# Editing a nanobody against an HPt domain-containing protein

The target was an HPt domain-containing protein from a Syntrophobacteraceae bacterium.

Target sequence: MERVEGDRELLRELLHLYFQEYPKLLAGISLAIDSRQADHVERLAHSLKSALLNLSAKPAADAAYHVERLGRDSKFQEAAASLTLLKKQLEVLHNAMVQHLKTSLP

Starting nanobody, numbered sequentially along the chain: QVQLVESGGGLVQPGGSLRLSCVASGFTSDDLLANWFRQAPGKEREFVAGVILVLGRVYYADSVKGRFTVSRDDAKNTVYLQMNSLKPEDTGVYYCKRDYLYTPEDLWGQGTQVTVSS

A model of the two together, with the target as the first chain:
């Protein structure tokens, strides 16, 4: 098996796991902001940031980091606004990854 | 577009019960979160209860724990708030908020009035 083909299959599996998990993280962050749970905002945004860095999605990871920091500082109104921007980044990323999977078909 | 409509508010005596409904009209399959908020006159809107729809995990504000229960009927695209042992301090406009994966901004209903008075 060629290294290029093995790397594509691994990426496909990582993207599949990401697609299953990121909606749950996003919902948890949103609930934590709405219920003013600063430590949950920080932890969940940190987890989403780490997942995005593993996918080399730097702009979205930076947006997640901004939410993480605002949660740490208990700035819930700003965190809510930052979450709106993060959702836009995640939508862009989602569409790009779906397109990549389509163009990688044999 | 999705539209949220709350109903079930009214005037009730202390110790009474009400059940609020939040019906989502319009199609979406990407529901993440449904929350209830309330706002008394002259006060900031406050979190009451929420459910992460995909996980079924529910949270309550301390002031309502043991008195309020969130439930849902997915076939009707409806989330409920059962309010028991109502107190005058529960008086306010109750809002439903839904969060969706592909809608960056939160969606709010217009609210339903709950008044707890003798």
């Amino acid at each position: 098996m060629e290294r290029v083909e093995g790397d594509r299959e691994l990426l496909r599996e990582l993207l599949h796991l990401y697609f299953q998990e990121y909606p749950k993280l996003l919902a948890g962050i949103s609930l934590a902001i709405d219920s003013r749970q600063a430590d949950h905002v920080e932890r969940l945004a940190h987890s989403l940031k780490s997942a995005l860095l593993n996918l080399s999605a730097k702009p979205a990871a930076d947006a997640a980091y901004h939410v993480e920091r605002l949660g740490r500082d208990s700035k819930f109104q700003e965190a809510a606004a930052s979450l709106t921007l993060l959702k836009k980044q995640l939508e862009v990323l989602h569409n790009a990854m779906v397109q990549h999977l389509k163009t990688s078909l044999p | 577009q999705v539209q949220l409509v709350e109903s079930g508010g009214g005037l009730v005596q202390p110790g009474g019960s009400l059940r609020l409904s939040c019906v989502a009209s319009g199609f979406t399959s990407d529901d993440l979160l449904a929350n209830w908020f309330r706002q008394a006159p002259g006060k900031e809107r406050e979190f009451v209860a929420g459910v992460i729809l995909v996980l079924g995990r529910v949270y309550y504000a301390d002031s309502v724990k043991g008195r309020f229960t969130v439930s849902r009927d997915d076939a009707k695209n409806t989330v409920y708030l059962q309010m028991n042992s109502l107190k005058p301090e529960d008086t306010g406009v109750y809002y439903c908020k839904r969060d969706y994966l592909y809608t960056p901004e939160d969606l709010w209903g217009q609210g339903t009035q709950v008044t707890v008075s003798s």

All structures and effects on binding described here came from computation, not from experiments.

## Design 1

I52L/Y100F/P104G/D106H was predicted to bind far worse than the starting nanobody, the first incumbent. I52 in CDR2 had rested against target A27 and L31, while in CDR3, Y100 had made a backbone hydrogen bond to target K87 and P104 had met K88. The variant could not be placed reliably, and no single edit could be blamed.

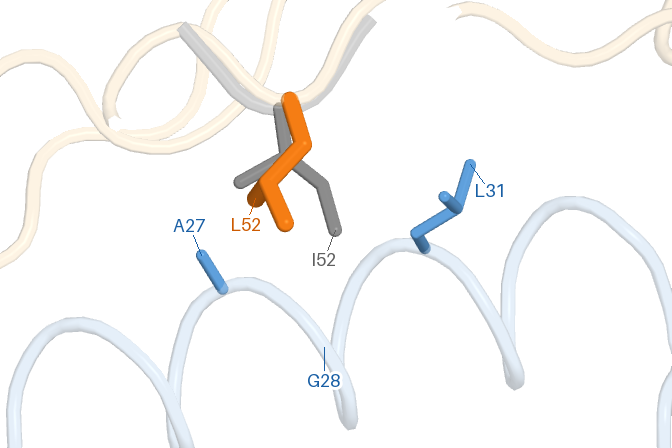
I52L overlaid on the incumbent's pose near target A27, G28 and L31, with the old side chain gray, the new one orange and target residues blue. In every panel, a dashed line is a polar contact in that particular model; a bond that most other predictions lack is treated as absent in the text.

## Design 2

I52V/Y59W/Y100P/Y102F also gave much weaker predicted binding, with no dependable pose. Y102 in CDR3 had lain against target E91 and H94, hydrogen bonding to the latter, whereas Y59 in CDR2 had only grazed target L31 and Q37. Proline restricts the backbone and lacks an amide hydrogen, so Y100P may have disturbed the loop beside target K87.

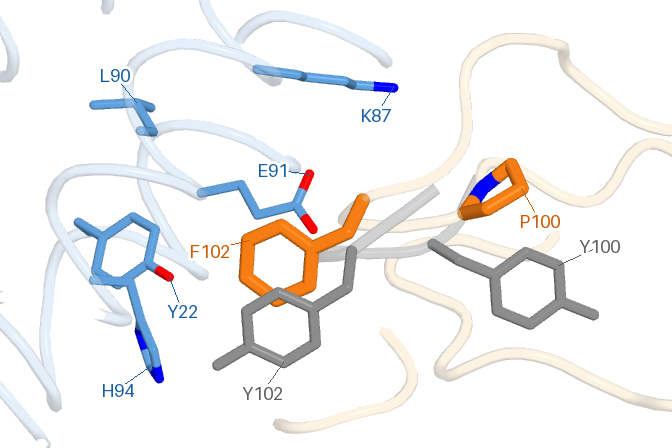
Y102F and Y100P with target Y22, K87, E91 and H94.

## Design 3

Y59F/Y102N/P104Y was predicted to be harmful. It removed the ring that had met target E91 and H94 and replaced the compact proline beside target K88 with a bulky aromatic. Either could have mattered, but the binding geometry was too uncertain to tell.

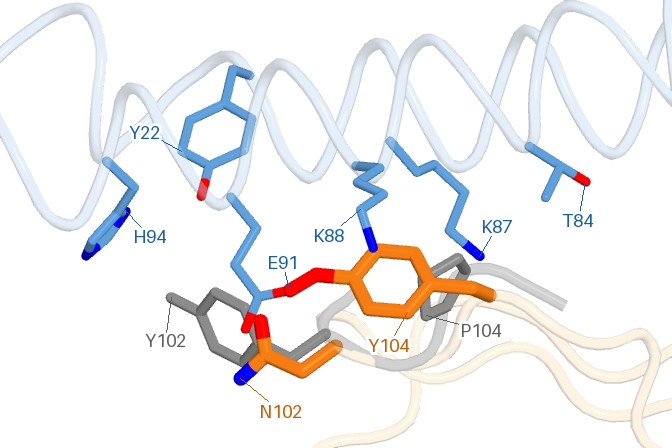
P104Y and Y102N with target K87, K88, E91 and H94.

## Design 4

With L33G alone, the nanobody was predicted to bind worse. This CDR1 leucine had covered target S30 and L31, and the glycine variant had no well-defined placement. Removing the side chain probably left a gap and loosened the loop.

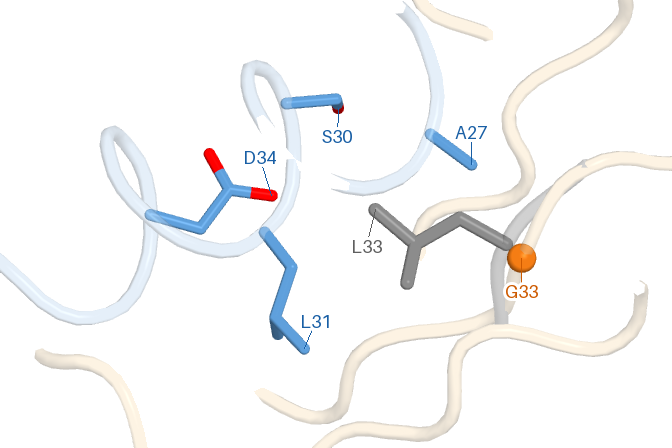
L33G with target A27, S30, L31 and D34.

## Design 5

L55P/Y102D/E105T was predicted to be very harmful. L55 in CDR2 had leaned on target K24, while E105 had made no lasting contact. Aspartate at 102 would put a negative charge near target E91, a plausible liability, although no trustworthy model of the complex emerged.

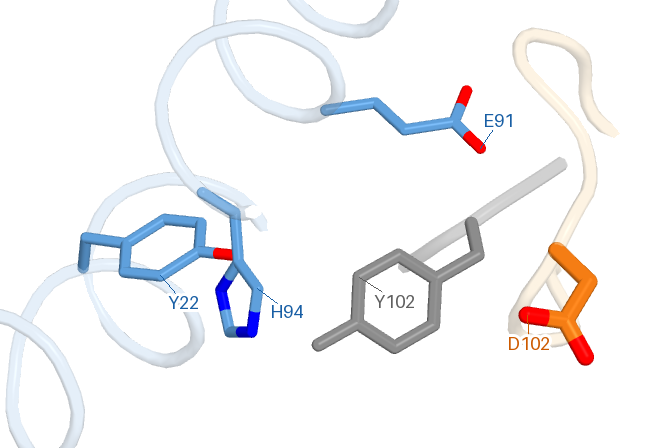
Y102D overlaid on the incumbent's pose near target Y22, E91 and H94.

## Design 6

Predicted binding fell steeply with L32G/L33I/Y102N/P104D, and the pose was unresolved. Glycine removed the CDR1 side chain that had touched target P23 and L26, while polar residues replaced the CDR3 rings near target H94 and K88. With so much nonpolar surface gone, the conservative L33I could not be judged.

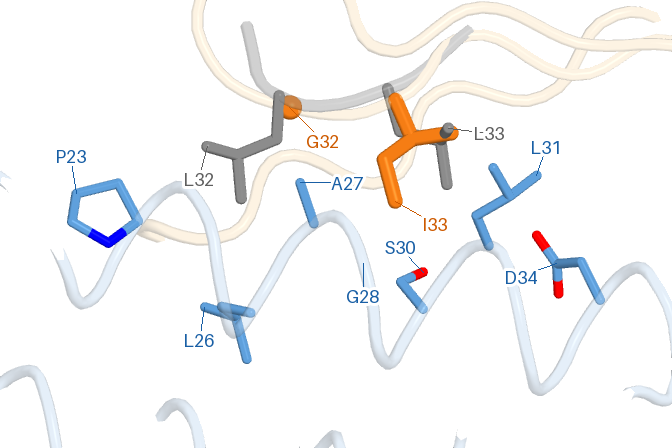
L33I and L32G overlaid on the incumbent's pose near target P23, L26, S30 and L31.

## Design 7

N35G/Y100F/L101I/D106F was predicted to bind much worse. Glycine could not supply the side-chain hydrogen bonding that N35 in CDR1 had offered target D34, and isoleucine reshaped the CDR3 residue that had met target Y22 and P23. Without a credible pose, both remained only possible causes.

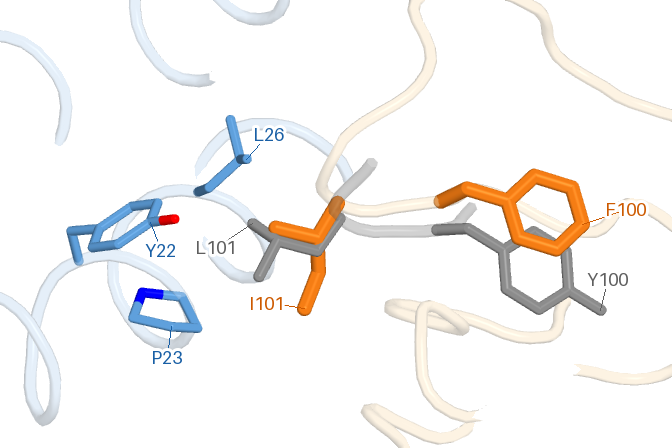
L101I and Y100F with target Y22, P23 and L26.

## Design 8

N35D/D99I/Y102E/D106T proved highly harmful in the prediction, leaving the orientation uncertain. D99 in CDR3 had hydrogen bonded to target S30 and formed a salt bridge with K87, neither possible for an isoleucine side chain. The new acids at 35 and 102 may also have been repelled by target D34 and E91.

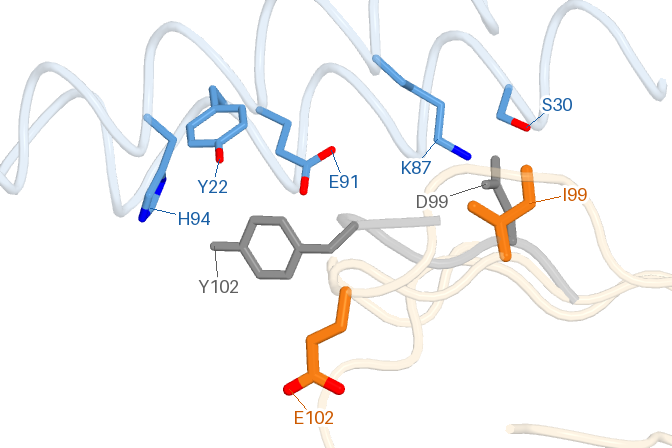
Y102E and D99I overlaid on the incumbent's pose near target S30, K87, E91 and H94.

## Design 9

The single edit L32F was predicted to bind far worse. Leucine had fitted against target P23 and L26, but the phenylalanine variant found no convincing fit. Both residues are hydrophobic, so the ring's size or shape was the likely problem.

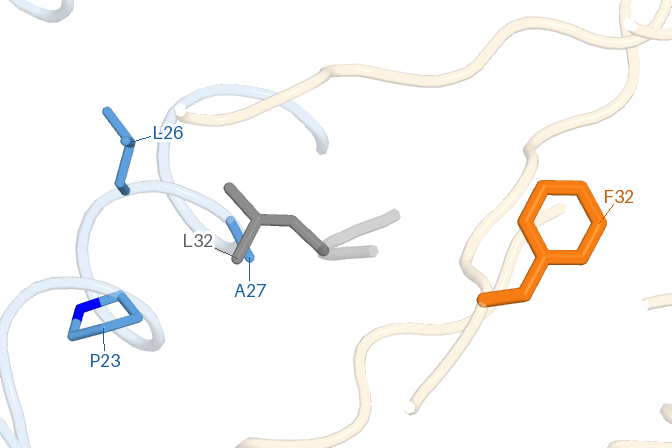
L32F overlaid on the incumbent's pose near target P23, L26 and A27.

## Design 10

D30G/D31S/L33E/V54I brought a large drop in predicted binding and an unreliable pose. Neither CDR1 aspartate had made a persistent contact, and V54 in CDR2 had only brushed target K24. That made L33E the natural suspect, since it put a charge where leucine had covered target S30 and L31, but the edits were not separated.

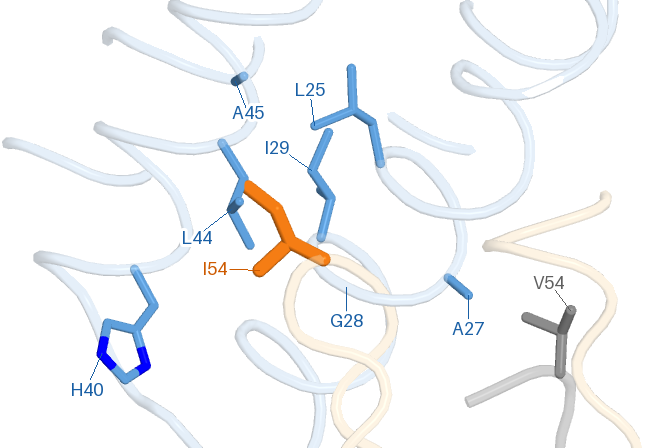
V54I overlaid on the incumbent's pose, with target residues including L25, A27, G28 and I29.

## Design 11

L101R was predicted to be very harmful on its own. Leucine had sat against target Y22 and P23, and with arginine the complex could not be modelled with confidence. A long, charged side chain probably suited that largely nonpolar patch poorly.

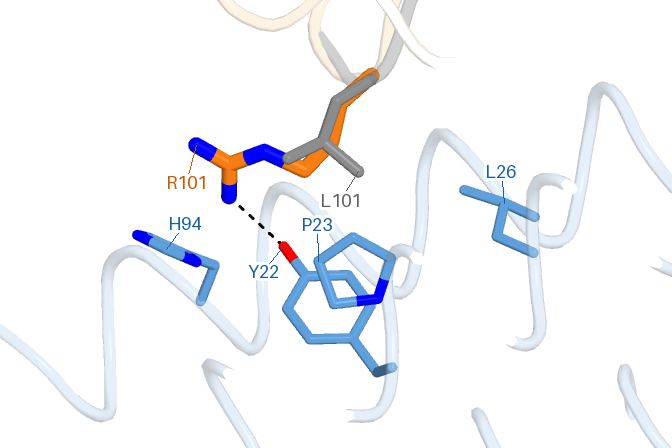
L101R with target Y22, P23, L26 and H94.

## Design 12

L33V was predicted to bind better and became the incumbent. Valine kept the contact with target L31 and met A27 in place of S30, while binder L101 lost its contact with target P23. Given the result for glycine, this position seemed to favor a compact hydrophobic side chain, perhaps because it filled the space without crowding.

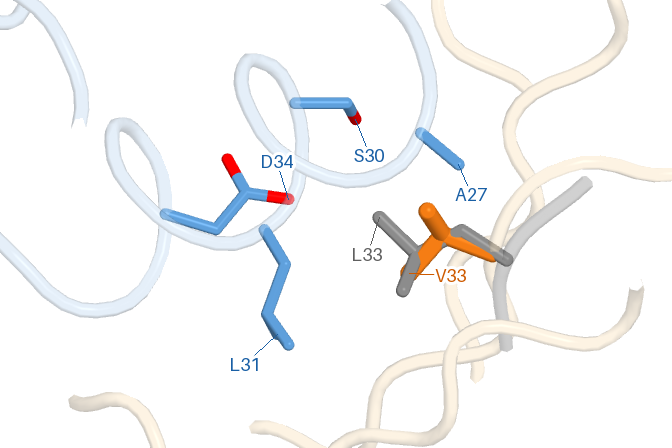
L33V with target A27, S30, L31 and D34.

## Design 13

V33D/G50Y/I52V/L101S was predicted to bind far worse than the new incumbent. It put a charge against target A27 and L31, added bulk at a CDR2 glycine close to target L31, and shortened the side chains at 52 and 101. Any of these could have spoiled the nonpolar fit, and no clear pose remained.

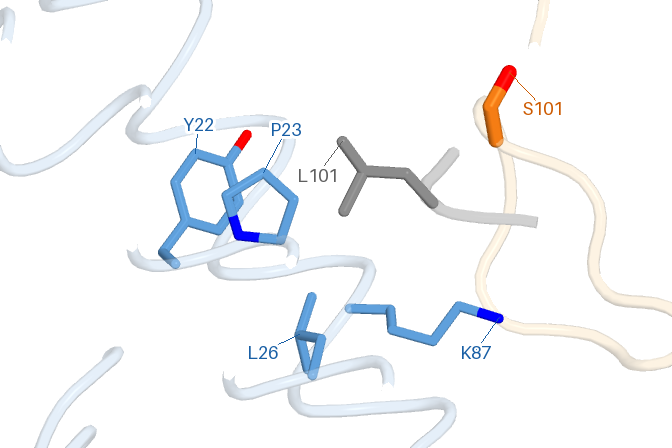
L101S overlaid on the incumbent's pose near target Y22, P23 and L26.

## Design 14

Y102N, now tested alone, was predicted to be strongly harmful. In the incumbent, the tyrosine had lain against target E91 and H94 and hydrogen bonded to Y22 and H94. Asparagine kept only a faint contact with E91, apparently too small to cover the same surface.

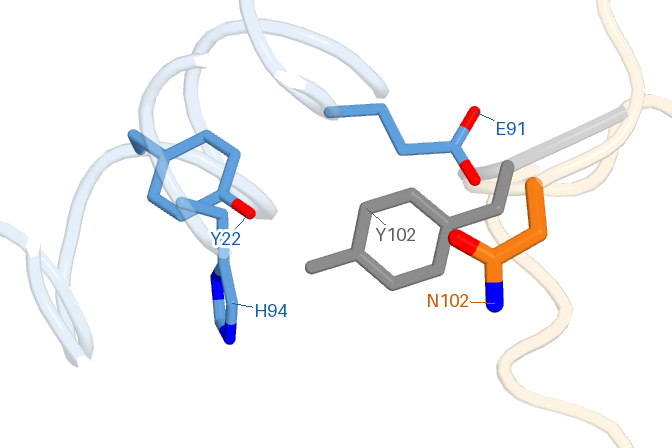
Y102N with target Y22, E91 and H94.

## Design 15

G50Q was predicted to bind much worse. Glycine had just skimmed target L31, and the glutamine variant lacked a settled pose. The small original contact did not explain the loss, but there may have been no room for a long polar side chain.

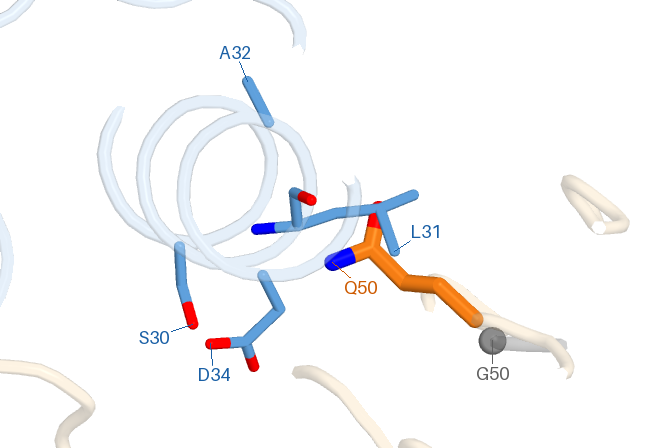
G50Q overlaid on the incumbent's pose near target S30, L31 and D34.

## Design 16

Y100W/Y102F/T103R was predicted to be helpful and was carried forward with V33. Positions 100 and 103 kept their backbone hydrogen bonds to target K87, and binder L101 regained target P23. F102 still met target E91 and H94 without the tyrosine's hydrogen bonds, suggesting that the ring mattered more than the hydroxyl. No individual edit could be credited with the gain.

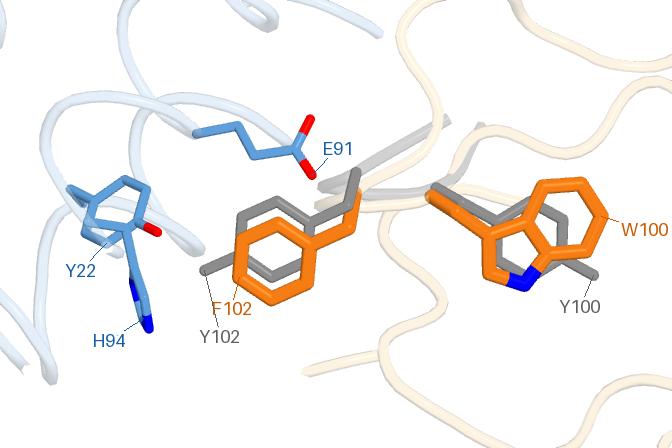
Y102F and Y100W with target Y22, E91 and H94.

## Design 17

For I52L/F102L/E105R, the prediction was far worse binding, with no secure placement. The edits changed the branching beside target A27 and L31, removed the ring at target E91 and H94, and reversed a charge at the fringe near target T84. Losing the ring fitted the earlier pattern, though it was not isolated here.

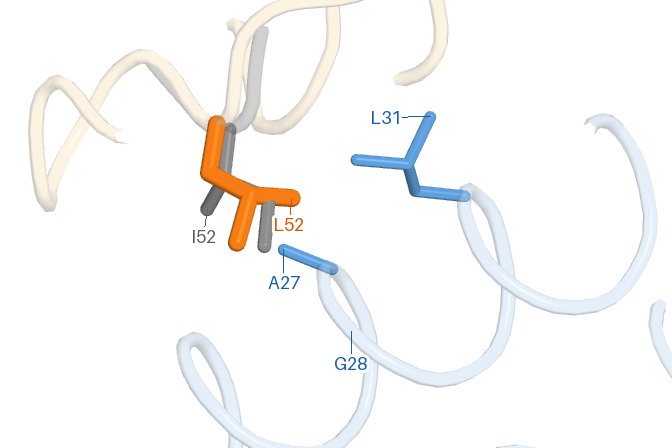
I52L with target A27, G28 and L31.

## Design 18

D31G/V54I/W100Y/D106P was predicted to bind better, and this design took over as incumbent. Valine at 54 had touched target K24, and the larger isoleucine also reached P23. The restored Y100 kept the backbone bond to target K87, positions 31 and 106 still made no regular contact, and binder V33 traded target L31 for S30. The added reach may have helped, but so might changes in loop shape or charge.

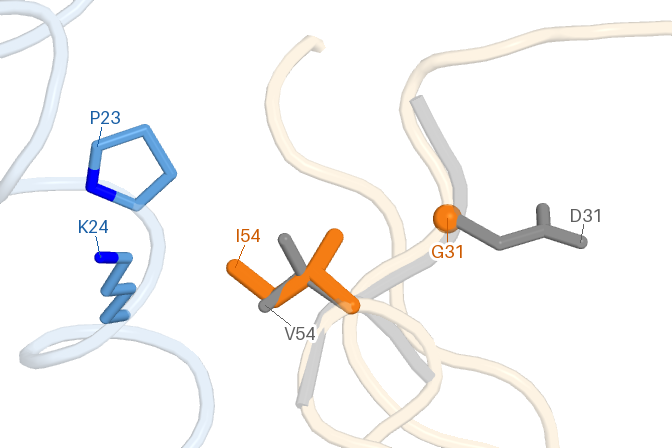
V54I and D31G with target P23 and K24.

## Design 19

I54L was predicted to be harmless, with binding about unchanged, so the incumbent kept I54. Leucine met target P23 and K24 just as isoleucine had, suggesting that branching mattered little here.

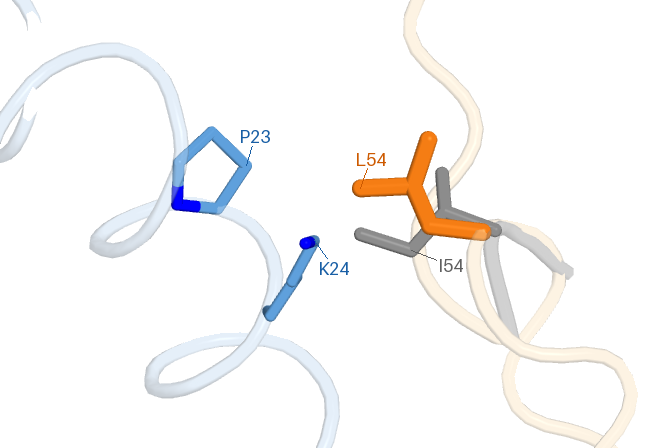
I54L with target P23 and K24.

## The final design and what the target favors

Design 18 was the best overall, carrying D31G/L33V/V54I/Y102F/T103R/D106P relative to the start. It had a confidently modelled interface and was predicted to bind far better than the starting nanobody.

Final sequence: QVQLVESGGGLVQPGGSLRLSCVASGFTSDGLVANWFRQAPGKEREFVAGVILILGRVYYADSVKGRFTVSRDDAKNTVYLQMNSLKPEDTGVYYCKRDYLFRPEPLWGQGTQVTVSS

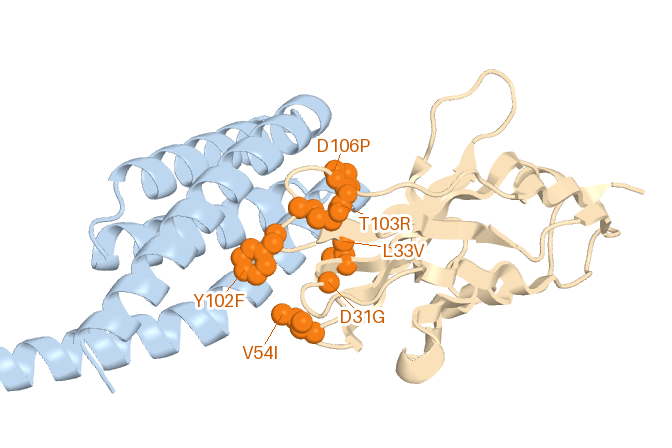
The whole final complex, with the target pale blue, the nanobody pale orange and side chains differing from the start as orange spheres.

The predictions favored closely fitted aliphatic side chains along the target helix from Y22 to L31: leucine at binder positions 32 and 101, valine at 33, and isoleucine or leucine at 54. Binder I52 and L55 added to this surface, though neither was edited alone. Position 102 appeared to need an aromatic ring against target E91 and H94, with the hydroxyl optional.

Polar anchors persisted through every improvement. Binder N35 and K97 engaged target D34, with framework F37 and F47 alongside, and binder D99 linked target S30 and K87. Positions 100 and 103 bound K87 through their backbones and accepted different side chains, while binder P104 stayed against target K88.

The predictions argued against a bulky ring at 32, glycine at 33, glutamine in place of G50, arginine at 101 and asparagine at 102. Acids at 33, 35 or 102 also looked unfavorable, but they appeared only alongside other edits, so that evidence was weaker.